# Nanobody design against a Hyphobacterium helix-turn-helix transcriptional regulator

The target is a helix-turn-helix transcriptional regulator from Hyphobacterium, possibly just one domain of it: MAQIIRSTEDLGAALRQARRKAGLTQMQVADALGFSHQWISEIESGKPNARIGAILEVAAALNLTLKASSVE

The starting nanobody, numbered sequentially like the target, is: EVQLVESGGGLVQPGGSLRLSCAASGRTFGIKMLGWFRQAPGQEREFVALIKTKGGGTDYSDSAKGRFTISRDNAKNTVYLQMNSLKPEDTGVYFCAALVNDGVLKNYWGQGTQVTVSS

Modelled complex:
Amino acid sequence: MAQIIRSTEDLGAALRQARRKAGLTQMQVADALGFSHQWISEIESGKPNARIGAILEVAAALNLTLKASSVE
Amino acid sequence: EVQLVESGGGLVQPGGSLRLSCAASGRTFGIKMLGWFRQAPGQEREFVALIKTKGGGTDYSDSAKGRFTISRDNAKNTVYLQMNSLKPEDTGVYFCAALVNDGVLKNYWGQGTQVTVSS
Repeated sequence: MAQIIRSTEDLGAALRQARRKAGLTQMQVADALGFSHQWISEIESGKPNARIGAILEVAAALNLTLKASSVE
Repeated sequence: EVQLVESGGGLVQPGGSLRLSCAASGRTFGIKMLGWFRQAPGQEREFVALIKTKGGGTDYSDSAKGRFTISRDNAKNTVYLQMNSLKPEDTGVYFCAALVNDGVLKNYWGQGTQVTVSS
């Protein structure tokens, strides 16, 4: 079932869930992708104003697909 | 696929030392870091130390800093954890982990080696 993402908090929670499902620590993700441990913690907590390209890089590495839908 | 085999666990008195080894085999080219986690009965597995395969950078948990040292041999397929000044709270099963990035990050785990610190 796809998660509905309406905020950076929702996105952060989805990223945390994907990371935990993969059995990875925040430190492992940060080091593997070249981010700080603190930055990974912040985006999982819903940090506003994070670069979208970096978010998509993390999502891809965690096997999390983001889809956009328009309901008319 | 990566296979990991740990060794070097045992029973040791408080203040003692142990050296754990982990041999990695299989498709090791994708390994980005090797590390150690530990698990006490009834608790979640917790991070202890890691070493990156590129550049050799290391990181440690707060409980490991100053007492434990992670290192790799020349072949880069074996990682070690030197544990000094061991305490009863270090007791647990120590697991070797290999983080692989093939577009998606994944941990591979060994079977674990028991470390018991008791007088």

All structures and binding outcomes here are computed predictions, with no experiment behind them.

1. Putting serine in place of Phe29, alanine in place of Met33 and serine in place of Gly57 in the binder weakens predicted binding. Of the three, only Met33 in CDR1 consistently touches the target, resting against its Asp31 and Ala32, and alanine probably cannot reach that far. The candidate cannot be placed reliably, so the starting design remains the baseline.

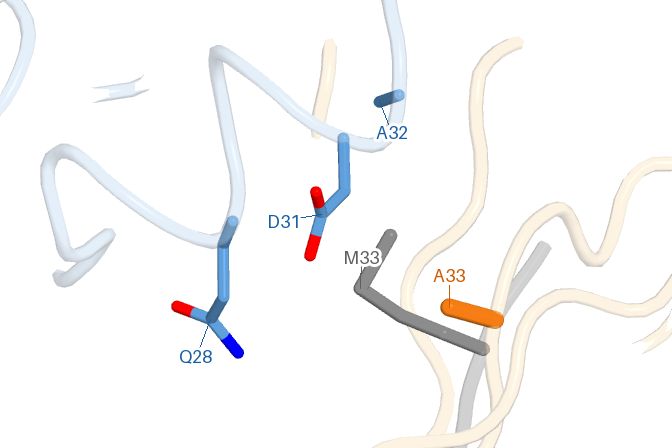
Alanine in place of binder Met33 near target Gln28, Asp31 and Ala32, with the old side chain gray, the new one orange and target residues blue. Throughout, dashed lines are the polar contacts of just the one model drawn; only those that persist from model to model count as bonds in the text.

2. With arginine in place of Val104, alanine in place of Lys106 and glutamine in place of Asn107, predicted binding falls. In the baseline's CDR3, Val104 meets target Asn63, Lys106 grazes target Leu24, and Asn107 hydrogen-bonds to target Gln28 and the Gly23 backbone. Glutamine's extra carbon may put its amide out of register, though the new model is too uncertain to tell.

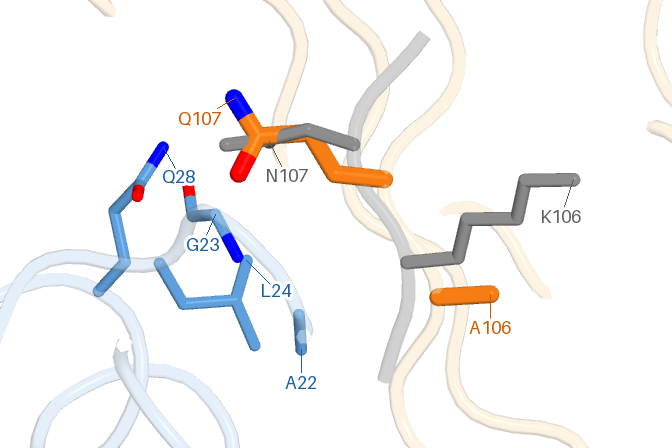
Glutamine in place of binder Asn107 and alanine in place of Lys106, with target Gly23, Leu24 and Gln28.

3. Modelling tryptophan in place of Leu50, serine in place of Lys52, threonine in place of Asp59 and arginine in place of Lys106 suggests poorer binding. The first three make up a CDR2 patch facing target Met27 and Asp31. Threonine removes a negative charge near that aspartate, which ought to be welcome, but tryptophan may crowd the patch. No dependable arrangement emerges.

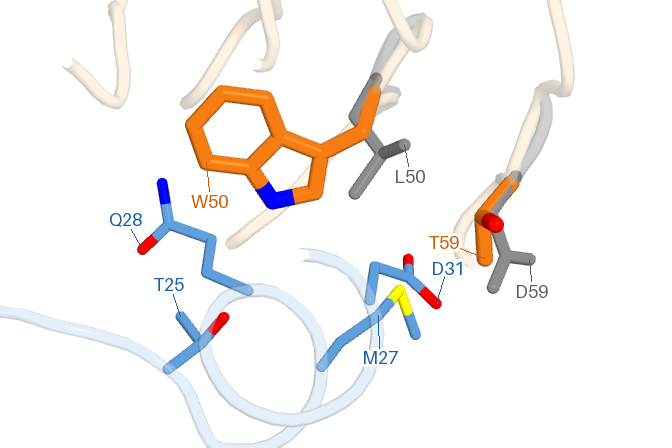
Threonine in place of binder Asp59 and tryptophan in place of Leu50, overlaid on the earlier pose near target Met27 and Asp31.

4. The next candidate has tyrosine in place of Asn101 and isoleucine in place of Val104, and is predicted to bind more strongly than the baseline. Asn101 only brushes target Leu33, whereas the tyrosine ring lies against both Leu33 and Ala61. Ile104 keeps the contact with target Asn63, while binder Leu105 loses target Ala32. Better cover of a nonpolar patch is the likely gain, although the two substitutions are not separated. Both enter the baseline.

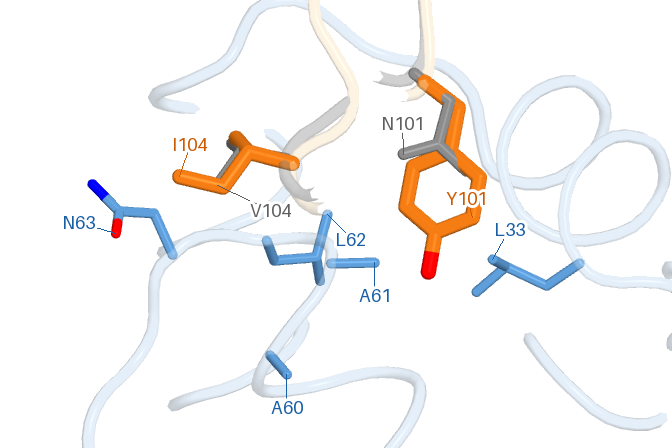
Isoleucine in place of binder Val104 and tyrosine in place of Asn101, with target Leu33, Ala61 and Asn63.

5. If we put threonine in place of Lys52 and isoleucine in place of Leu105, binding is predicted to be much poorer. Lys52 lies against target Asp31. Leu105 sits among target Leu24, Val29, Leu33 and Ala61, with a backbone-to-backbone hydrogen bond to Ala61. Isoleucine is similarly hydrophobic, and with no trustworthy model of the complex, the contacts do not explain so large a loss.

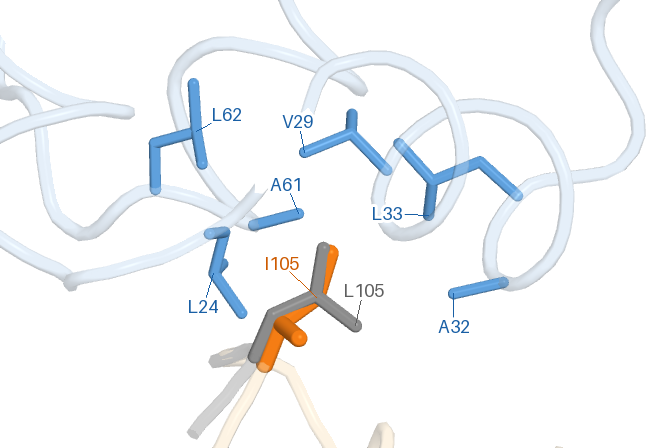
Isoleucine in place of binder Leu105, with target Leu24, Val29, Leu33 and Ala61.

6. Introducing aspartate in place of Leu50, phenylalanine in place of Leu99, glycine in place of Ile104 and aspartate in place of Asn107 greatly weakens predicted binding. The baseline's two leucines touch target Met27 and Gln28, respectively. The candidate's position is unresolved, but aspartate at 107 cannot donate a hydrogen bond to a backbone carbonyl, and glycine leaves no side chain to meet target Asn63.

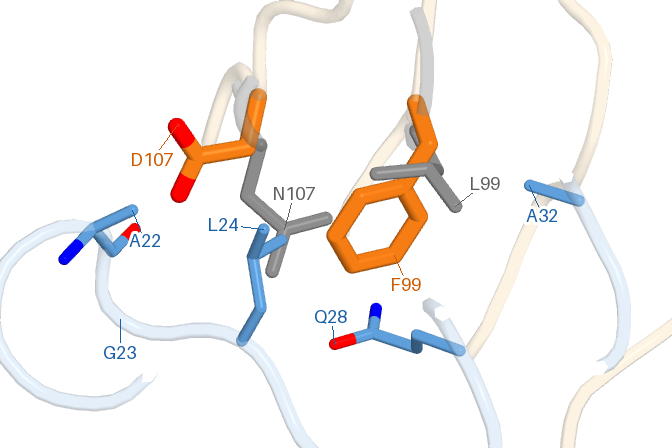
Phenylalanine in place of binder Leu99 and aspartate in place of Asn107, overlaid on the earlier pose near target Gly23, Leu24 and Gln28.

7. With valine in place of Leu99 and proline in place of Ile104, predicted binding falls sharply. Valine shortens the side chain that reaches target Gln28. Proline constrains the loop right beside the binder's backbone bond to target Ala61. Either could matter, but there is no reliable complex to inspect.

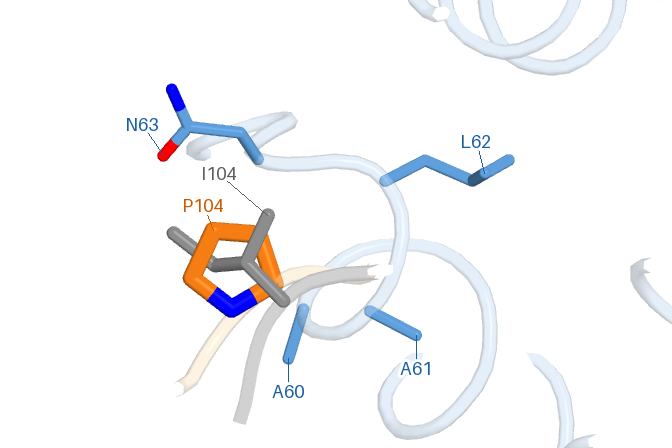
Proline in place of binder Ile104, with target Ala60, Ala61, Leu62 and Asn63.

8. Modelling histidine in place of Leu50, arginine in place of Gly103 and leucine in place of Asn107 suggests poorer binding. His50 exchanges contact with target Met27 for a hydrogen bond to target Asp31, and Arg103, like the glycine, only skims target Ala60 and Ala61. Leu107 touches target Leu24 but gives up the hydrogen bonds to Gly23 and Gln28, which plausibly costs more than the histidine recovers.

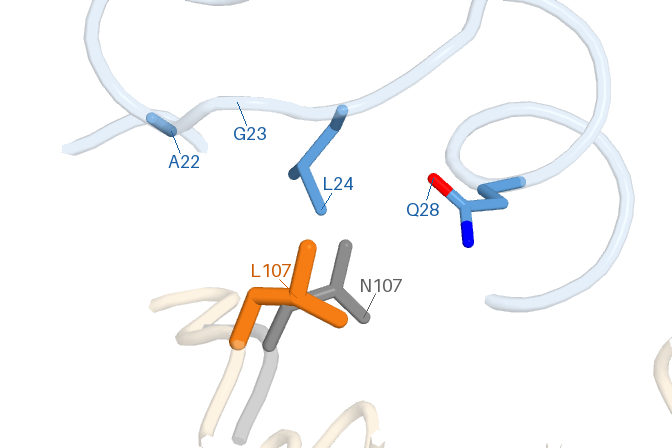
Leucine in place of binder Asn107, with target Gly23, Leu24 and Gln28.

9. This candidate carries alanine in place of Met33, phenylalanine in place of Tyr101, arginine in place of Ile104 and aspartate in place of Asn107, and is predicted to bind far more weakly than the baseline. Phenylalanine preserves the ring facing target Leu33 and Ala61. I would sooner suspect the loss of the methionine or the asparagine, both of which engage target Gln28, but the model is too uncertain to assign blame.

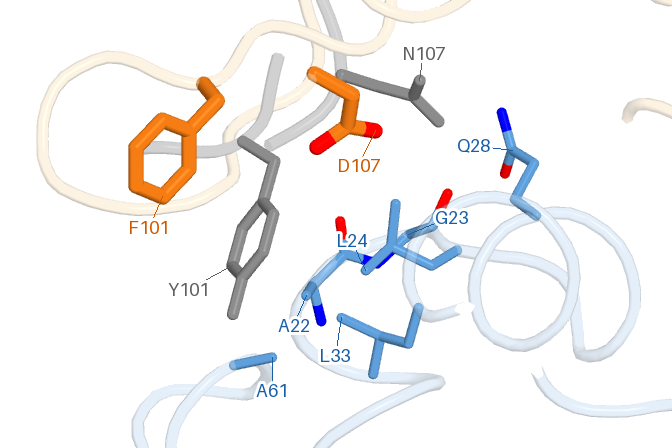
Aspartate in place of binder Asn107 and phenylalanine in place of Tyr101, overlaid on the earlier pose near target Gly23, Gln28, Leu33 and Ala61.

10. If we use valine in place of Leu99, serine in place of Gly103, valine in place of Ile104 and phenylalanine in place of Leu105, binding is expected to be much poorer. Val104 merely restores the starting residue. A rigid ring at 105 may be too large for the hollow between target Leu24, Val29, Leu33 and Ala61, though no convincing placement is found.

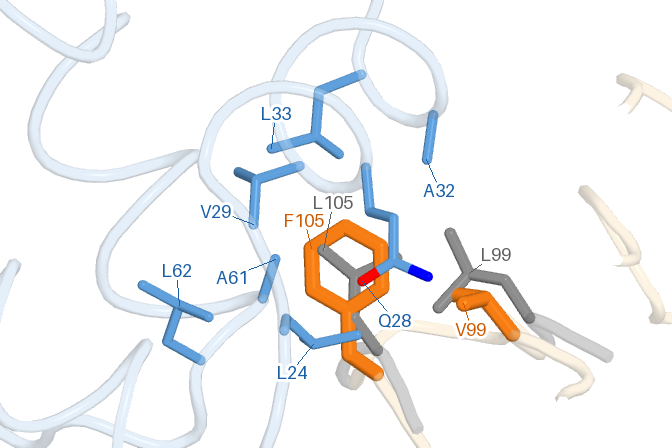
Phenylalanine in place of binder Leu105 and valine in place of Leu99, with target Leu24, Gln28, Val29, Leu33 and Ala61.

11. Putting histidine in place of Lys52 and methionine in place of Leu105 greatly weakens predicted binding. Histidine largely removes the positive charge beside target Asp31, and methionine offers the hydrophobic hollow a more flexible, unbranched chain. As in candidate 5, changing these two positions leaves the complex undefined and the cause unclear.

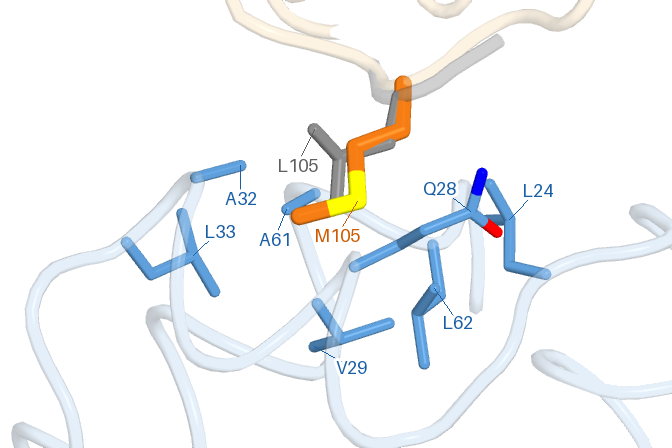
Methionine in place of binder Leu105, with target Leu24, Val29, Leu33 and Ala61.

12. With lysine in place of Met33, glutamate in place of Ile104, and phenylalanine in place of both Leu105 and Asn107, predicted binding drops steeply. Lysine might in principle pair with target Asp31, but no credible complex shows it doing so. The two rings could crowd target Leu24, and the one at 107 cannot reproduce the asparagine's hydrogen bonds.

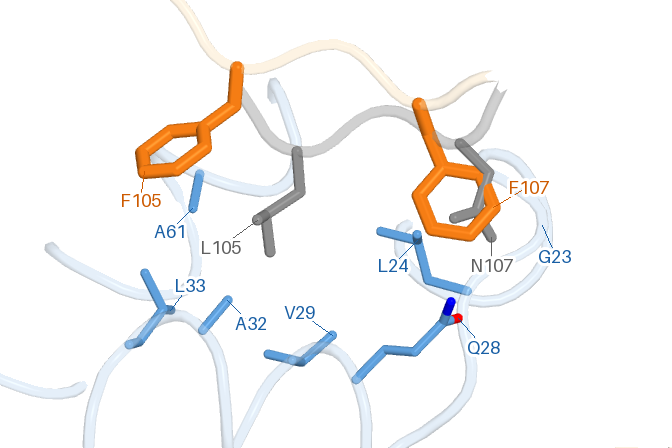
Phenylalanine in place of binder Leu105 and Asn107, overlaid on the earlier pose near target Gly23, Leu24, Gln28 and Val29.

13. Modelling asparagine in place of Asp59 and aspartate in place of Gly103 suggests poorer binding. Asn59 stays against target Met27 and adds a hydrogen bond to target Asp31, while Asp103 remains peripheral. Binder Ile104 gains target Ala61, and binder Leu50 loses Met27. These contacts do not account for the decline; perhaps the loop needs glycine's flexibility at 103.

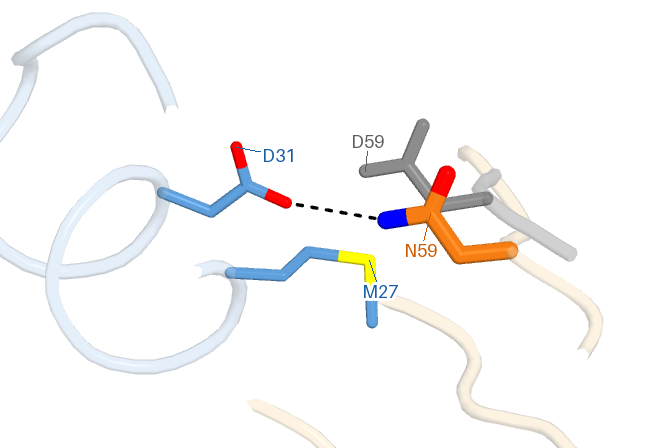
Asparagine in place of binder Asp59, with target Met27 and Asp31.

14. Next come threonine in place of Lys52, threonine in place of Leu99 and isoleucine in place of Leu105, and this candidate is predicted to bind more strongly than the baseline. Thr99 keeps the contact with target Gln28 and adds a hydrogen bond to it. Ile105 retains the leucine's contacts and backbone bond and also reaches target Ala32, while Thr52 only grazes target Met27 and Asp31. Nearby, binder Met33 shifts from target Ala32 to Met27, Leu50 shifts from Met27 to Gln28, and Phe47 picks up target Thr25.

Only Thr99 distinguishes this sequence from candidate 5, so it makes the difference in this background, presumably by giving target Gln28 a polar partner. All three substitutions join the baseline.

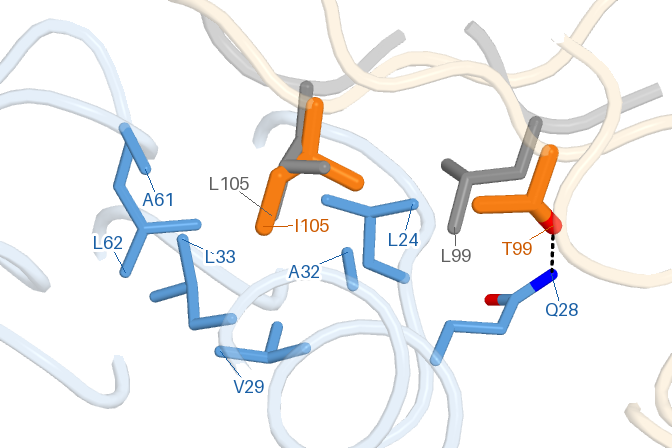
Isoleucine in place of binder Leu105 and threonine in place of Leu99, with target Leu24, Gln28, Val29, Ala32 and Ala61.

15. If we put alanine in place of Met33, arginine in place of Ile104 and leucine in place of Ile105, binding is predicted to be much poorer. Leucine fits at 105 in earlier baselines, which points toward the other two. Alanine would forfeit contact with target Met27, Gln28 and Asp31, and arginine brings a long, charged chain to target Asn63. The model is too unreliable to separate them.

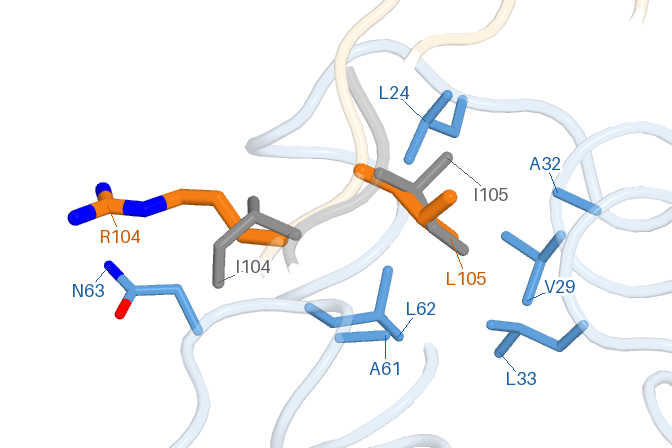
Leucine in place of binder Ile105 and arginine in place of Ile104, with target Leu24, Val29, Ala61 and Asn63.

16. Introducing alanine in place of Met33 and serine in place of Lys54 weakens predicted binding. Ala33 loses all the methionine's contacts with target Met27, Gln28 and Asp31, and neither residue at 54 touches the target consistently here. This is the clearest sign that the methionine matters, although removing a positive charge could contribute.

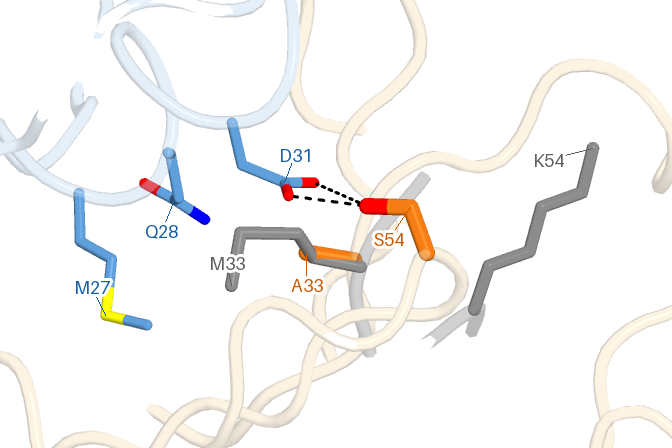
Alanine in place of binder Met33 and serine in place of Lys54, with target Met27, Gln28 and Asp31.

17. With valine in place of Leu50, glutamate in place of Gly103 and isoleucine in place of Asn107, predicted binding falls sharply. Valine may fall short of target Thr25 and Gln28, glutamate replaces the flexible glycine, and isoleucine's side chain cannot hydrogen-bond to target Gly23 or Gln28. The candidate finds no well-defined position, so these remain inferences.

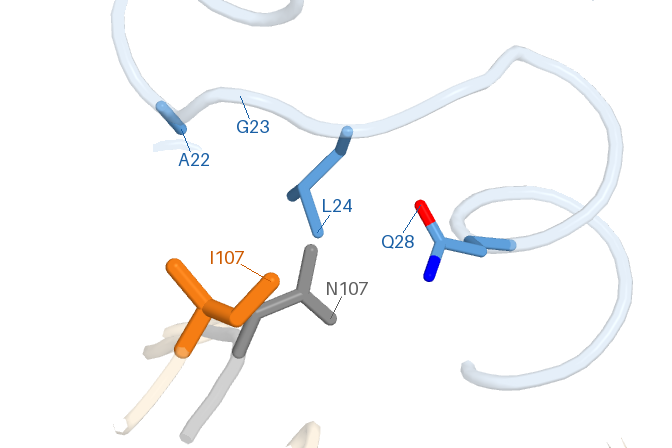
Isoleucine in place of binder Asn107, with target Gly23, Leu24 and Gln28.

18. Modelling glycine in place of Lys32, aspartate in place of Gly55, histidine in place of Thr99 and serine in place of Asp102 suggests better binding. His99 gives up the hydrogen bond to target Gln28 but still lies against it, and now touches and hydrogen-bonds to target Asp31. Position 32 stays marginal, while 55 and 102 stay clear of the target. Framework Glu44 gains a salt bridge to target Arg20, and binder Asn107 gains contact with target Leu24. The histidine is a plausible contributor but is not tested alone, and all four substitutions are kept.

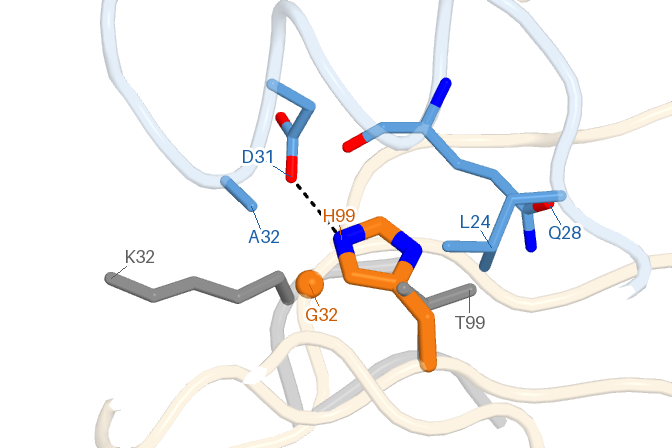
Histidine in place of binder Thr99 and glycine in place of Lys32, with target Gln28, Asp31 and Ala32.

Candidate 18 is the best overall, with a confidently modelled interface and predicted binding far better than at the start. Its sequence is: EVQLVESGGGLVQPGGSLRLSCAASGRTFGIGMLGWFRQAPGQEREFVALITTKDGGTDYSDSAKGRFTISRDNAKNTVYLQMNSLKPEDTGVYFCAAHVYSGIIKNYWGQGTQVTVSS

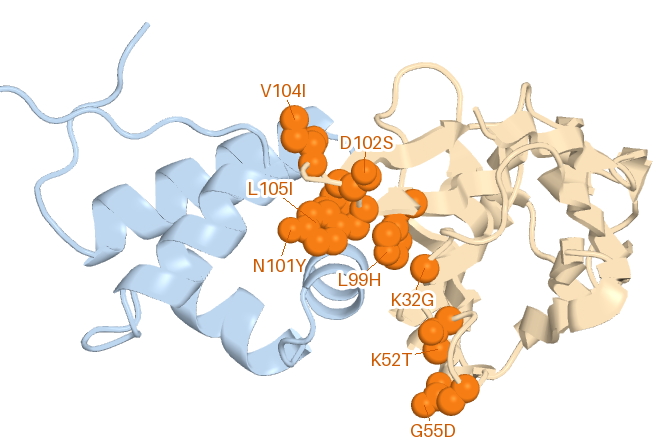
The final complex, with the target pale blue, the binder pale orange and side chains that differ from the start as orange spheres.

For this target, the predictions favor a CDR3 that covers the nonpolar surface formed by target Leu24, Val29, Ala32, Leu33 and Ala61. That means a branched aliphatic residue at binder position 105, with its backbone bond to Ala61 intact, and a ring such as tyrosine at 101. Isoleucine or valine at 104 suits the contact with target Asn63.

Around target Gln28 and Asp31, they favor hydrogen-bonding side chains: asparagine at 107, which also holds the Gly23 backbone, and histidine or threonine at 99. In the final model, binder Thr52 hydrogen-bonds to Asp31, Lys54 forms a salt bridge with it, and Glu44 pairs with target Arg20. Binder Met33, Phe37, Phe47 and Leu50 supply nonpolar bulk along the target's stretch from Thr25 to Asp31, and Asp59 rests against target Met27.

The predictions argue against shortening binder Met33, replacing Asn107, Leu50 or Gly103, putting phenylalanine at 105, or using a charged residue, glycine or proline at 104. Each of those changes comes with others, so treat them as cautions: the pair that fares so poorly in candidate 5 is part of the final design.